The target is a bacterial DUF1273 family protein.

Target sequence: MSLNIYTVSFFGHRELPNLFALEDKLMSILRNLINSKEYVEFLVGRDGDFDLLASAAIKRAVASYGNGNTHFTLVLPYMKAEYRNNEKEYLNYYDEVEVCAESSEAHPKSAIFERNKQMIIRSDLVICAIERKSGGAAKAVKYAEQHGKKIINLFDDEAVDKLP

Starting minibinder sequence: QSEEERAAMIKKEYELYKEELDFLLMILRNIKNYLEEKEEEDDGDGDGDDDEEEIEYYKKKYERLSKYIERVEAKLEALEAEM

All structures and outcomes here come from computed predictions, and no affinity has been measured.

## Mutant 1: Y17D

Tyr17, in the binder's first helix, lies against the target's Phe20 and hydrogen-bonds to its Glu23. Changing it to aspartate is predicted to be tolerated, with no gain over the starting design, which is kept. Asp17 gives up those contacts and forms a salt bridge with the target's Arg60, so one interaction may simply compensate for the others.

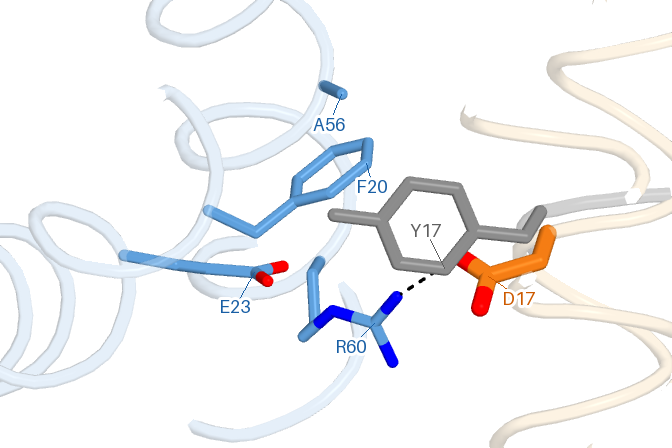
Y17D, with the old side chain in gray, the new one in orange, and the target's Phe20, Glu23 and Arg60 in blue. These views use one predicted model apiece and draw its polar contacts as dashes; the text goes by what most predictions agree on, which may be fewer bonds.

## Mutant 2: K12R

The binder's Lys12, also in the first helix, only grazes the target's Ala63 and Ser64. With arginine here, the predicted effect is neutral, and the mutation is set aside. Arg12 just brushes Ser64, and exchanging one long, positive side chain for another probably matters little at so loose a contact.

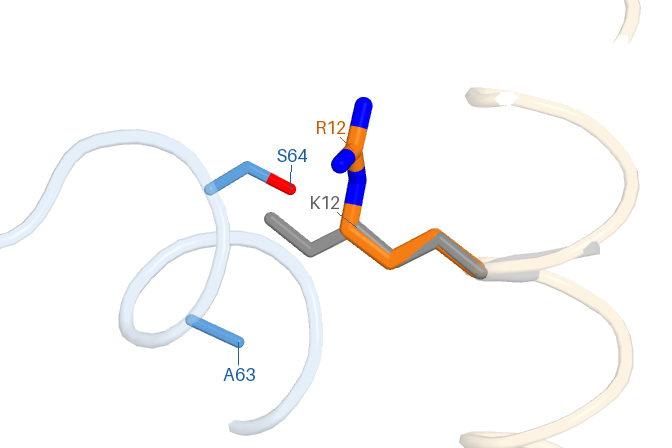
K12R beside the target's Ala63 and Ser64.

## Mutant 3: M26V

Farther along this helix, Met26 rests against the target's Asn86 and Glu89. The valine mutant performs about like the starting design in silico and is not kept. The shorter Val26 hardly reaches Asn86, but the binder's Phe23 picks up Glu89 and its Glu20 pairs with the target's Arg46, which may offset the loss.

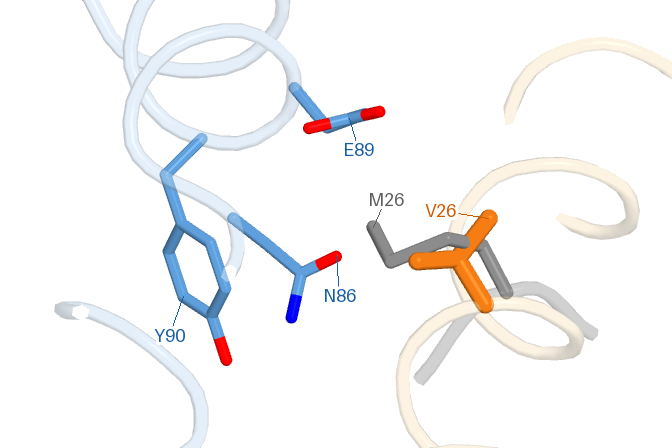
M26V with the target's Asn86, Glu89 and Tyr90.

## Mutant 4: I27E

Ile27, in the first helix, makes nonpolar contact with the target's Tyr90 and with Arg46, a loop residue. Replacing it with glutamate is predicted to boost binding, and this mutant becomes the best design so far.

Glu27 still lies along Arg46, but now forms a salt bridge with it and a hydrogen bond with Tyr90. The binder's Glu20 also pairs with Arg46. The likely lesson is that a carboxylate can satisfy the charged and polar ends of these target side chains, which isoleucine cannot do.

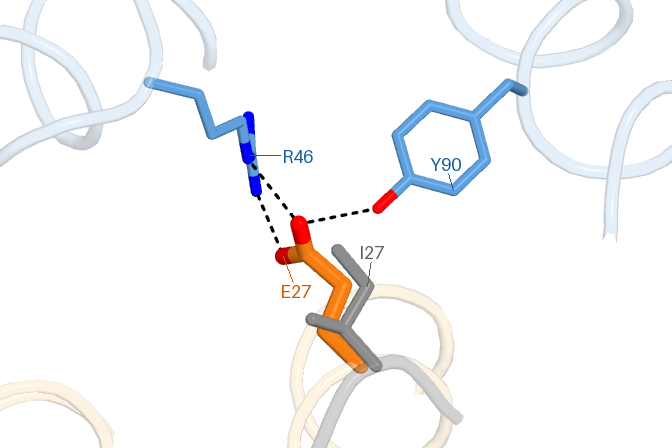
I27E with the target's Arg46 and Tyr90.

## Mutant 5: E13Y

In the best design so far, Glu13 of the first helix sits near the target's Glu23, another negative charge. Predicted affinity holds steady when it becomes tyrosine, so Glu13 stays. Tyr13 removes the like-charge pairing and leans on the target's Arg60. The lack of benefit suggests that any repulsion here costs little.

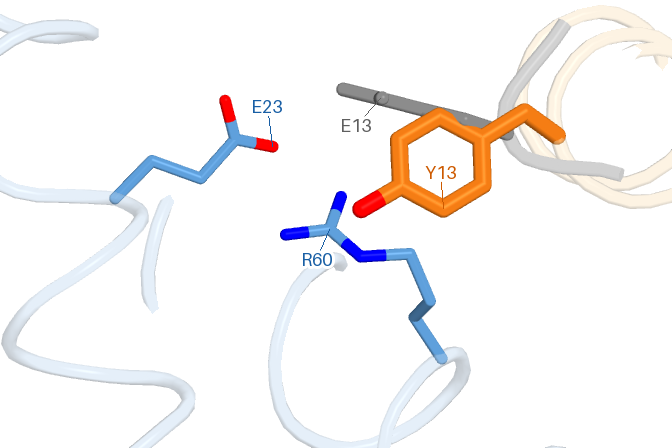
E13Y with the target's Glu23 and Arg60.

## Mutant 6: Y58Q

Tyr58, in the binder's second helix, lies against the target's Glu82 and hydrogen-bonds to it. Glutamine is predicted to be tolerated, but offers no advantage and is dropped. Gln58 has no lasting contact with the target, and the binder's Lys61 loses its hydrogen bond to the backbone of target Arg46. These interactions appear dispensable.

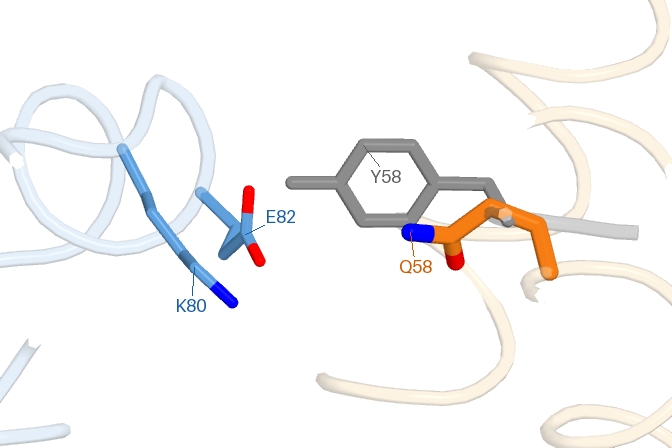
Y58Q near the target's Lys80 and Glu82.

## Mutant 7: R71L

Arg71, in the second helix, donates a hydrogen bond to the backbone of the target's Leu16, in a loop. The leucine mutant outperforms the best design so far in silico and takes its place, carrying I27E along.

Leu71 settles against the target's Phe20. Nearby, the binder's Leu65 gains contact with the target's Leu52 as binder Leu24 eases away from it. This part of the target is hydrophobic, and covering it with leucine is probably worth more than a hydrogen bond for which water also competes.

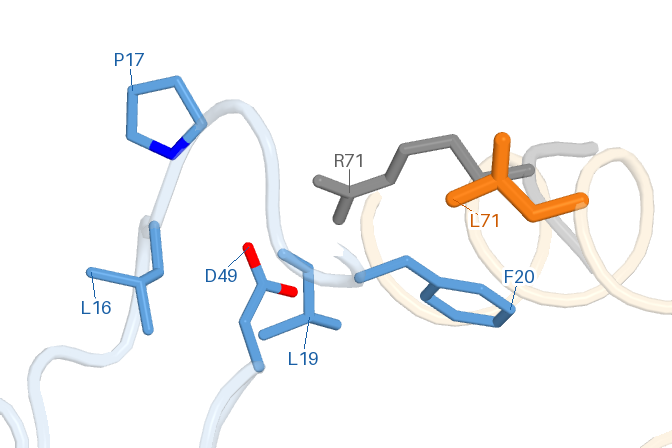
R71L with the target's Leu16, Leu19 and Phe20.

## Mutant 8: E27L

The binder's Glu27, now changed to leucine, had been holding a salt bridge with the target's Arg46. Predicted affinity falls sharply, and the glutamate is retained.

Leu27 touches Arg46 and Tyr90, much as isoleucine did, but supplies no countercharge. The binder's Lys61 ends up close to the like-charged Arg46, its Phe23 loses contact with that arginine, and its Tyr57 loses a hydrogen bond to the target's Asp47. With both hydrophobic residues faring worse than glutamate, charge looks like the important property here.

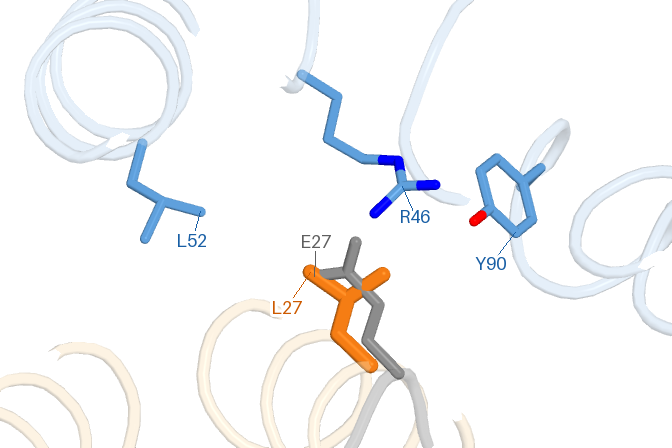
E27L with the target's Arg46, Leu52 and Tyr90.

## Mutant 9: E27D

This mutation shortens the same binder glutamate, the partner of target Arg46, by one carbon. The predicted effect is negligible, and Glu27 remains. Asp27 preserves the salt bridge and hydrogen-bonds to the target's Tyr90. Although some contacts shift elsewhere, the result supports the idea that negative charge matters more than exact length.

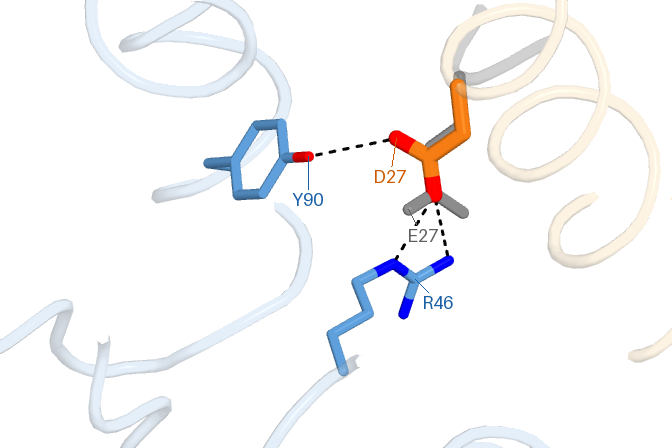
E27D with the target's Arg46 and Tyr90.

## Mutant 10: L24K

Leu24, in the first helix, now makes only glancing contact with the target's Arg46 and Leu52. Lysine at this position is predicted to be highly damaging and is not adopted.

Lys24 lies against Leu52, while the binder's Phe23 loses Arg46 and its Lys61 sits near that arginine's positive charge. Hydrogen bonds from binder Tyr57 to target Asp47 and from binder Tyr58 to target Glu82 also disappear. A longer, positive side chain may be hard to accommodate between an arginine and a leucine.

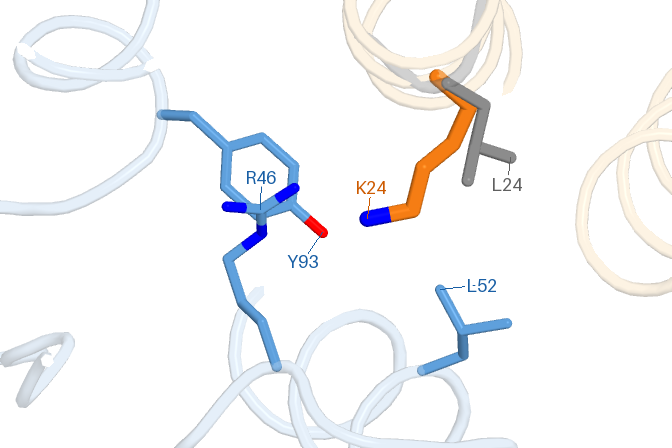
L24K with the target's Arg46, Leu52 and Tyr93.

## Mutant 11: D50H

Asp50, at the start of the binder's second helix, has no consistent contact with the target. Histidine leaves predicted affinity essentially unchanged and is not carried forward. His50 does reach the target's Pro108, but this seemingly peripheral contact adds little.

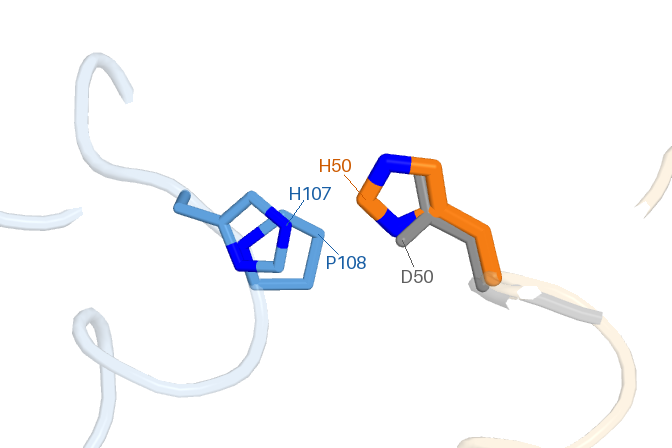
D50H near the target's His107 and Pro108.

## Mutant 12: G48T

The binder's Gly48 lies in the loop between its helices and does not engage the target. The threonine mutant is level with the best design so far in silico, so glycine stays. Thr48 is likewise out of reach of the target, which probably explains why the change makes no difference.

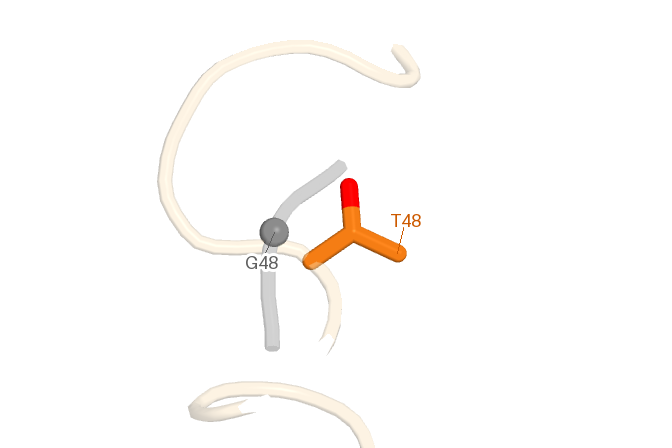
G48T, with no target residue close enough to be drawn.

## Mutant 13: E20M

Glu20, in the first helix, nestles against the target's Ala56 and Tyr93, hydrogen-bonds to that tyrosine, and forms a salt bridge with the target's Arg46. Methionine is predicted to diminish binding, and the mutation is discarded.

Met20 keeps the contacts with Ala56 and Tyr93 but loses both polar interactions. Filling the space is apparently not enough, although this mutant cannot separate the value of the hydrogen bond from that of the salt bridge.

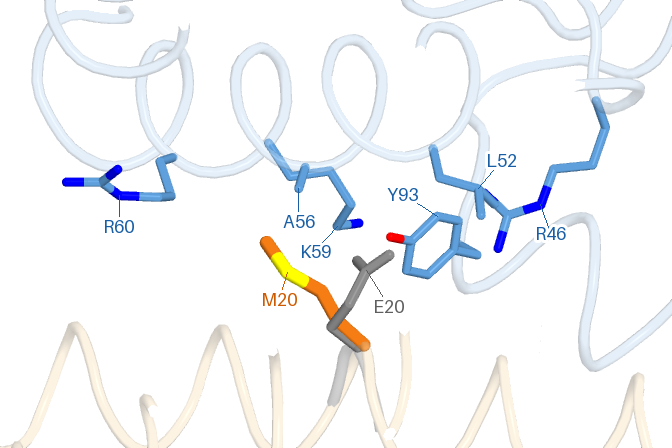
E20M with the target's Arg46, Ala56 and Tyr93.

## Mutant 14: Y68F

Tyr68, in the second helix, sits among the target's Leu19, Phe20 and Leu52. Removing its hydroxyl to give phenylalanine is predicted to be advantageous. This mutant, which also carries I27E and R71L, becomes the best design so far.

Phe68 keeps Leu19 and Leu52 and trades Phe20 for the target's Leu53, while the binder's Lys61 comes to rest against target Arg46. The tyrosine hydroxyl had no evident partner on the target, so a wholly nonpolar ring probably sits more comfortably among these leucines.

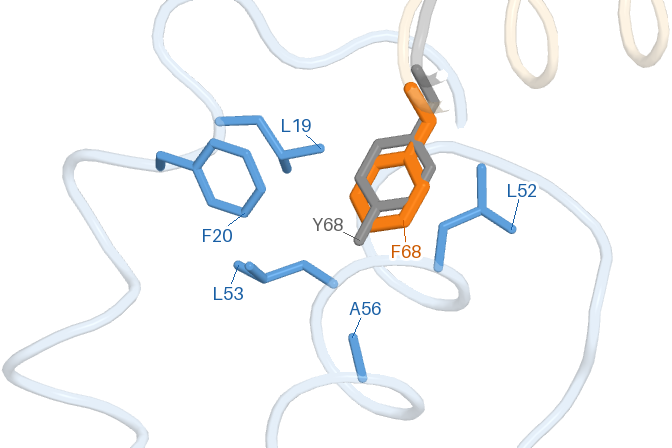
Y68F with the target's Leu19, Phe20, Leu52 and Leu53.

## Mutant 15: L24F

The binder's Leu24, still only lightly in contact with the target's Arg46 and Leu52, is changed to phenylalanine. The predicted effect is strongly negative, and leucine is kept.

Phe24 presses against Arg46, while the binder's Lys61 loses that contact and lies near the target's like-charged Lys80. Since neutral phenylalanine and positive lysine both fare badly here, charge cannot be the whole explanation. Either longer side chain may disturb the arrangement around Arg46, though the contacts do not fully account for so large a drop.

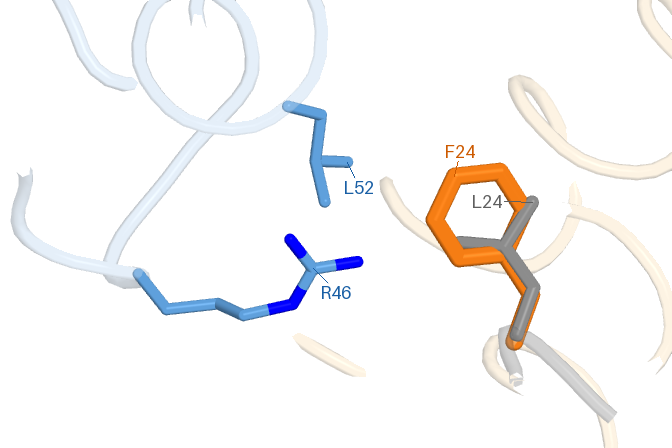
L24F with the target's Arg46 and Leu52.

## What this target wants from a binder

The best design overall combines I27E, R71L and Y68F. It outperforms the starting design in silico by a wide margin, and its interface is predicted with confidence.

Final sequence: QSEEERAAMIKKEYELYKEELDFLLMELRNIKNYLEEKEEEDDGDGDGDDDEEEIEYYKKKYERLSKFIELVEAKLEALEAEM

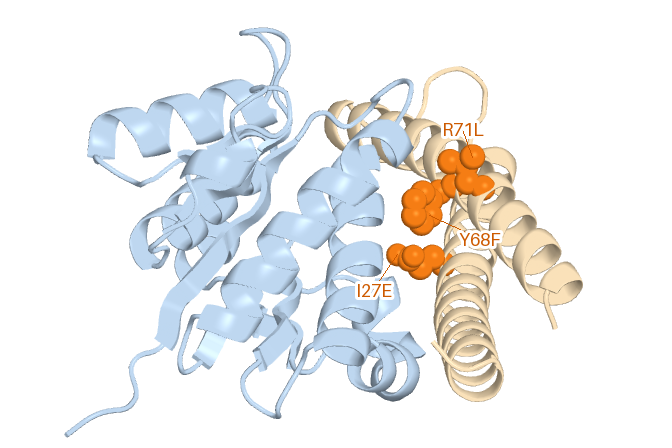
The final complex, with the target in pale blue, the binder in pale orange, and the side chains changed by I27E, Y68F and R71L as orange spheres.

The predictions favor different chemistry at two regions of the target. Around Arg46, Tyr90 and Tyr93, they favor acidic side chains from the binder's first helix. Position 27 does best with glutamate or aspartate to pair with Arg46. Position 20 prefers glutamate, which hydrogen-bonds to Tyr93 in the final model, although its salt bridge with Arg46 comes and goes between models. The binder's Phe23 contacts all of these target residues, but no mutant tests its importance.

On the hydrophobic patch formed by the target's Leu19, Phe20, Leu52 and Leu53, the predictions favor nonpolar side chains from the second helix: phenylalanine at position 68 and leucine at 71, with the untested Leu65 alongside.

The changes to avoid are hydrophobic replacements for the binder's acids at 20 and 27, and lysine or phenylalanine at 24, where leucine is preferred despite its slight contact. The substitutions tried at binder positions 12, 13, 17, 26, 48, 50 and 58 make little difference to predicted binding, even when they add or remove a contact.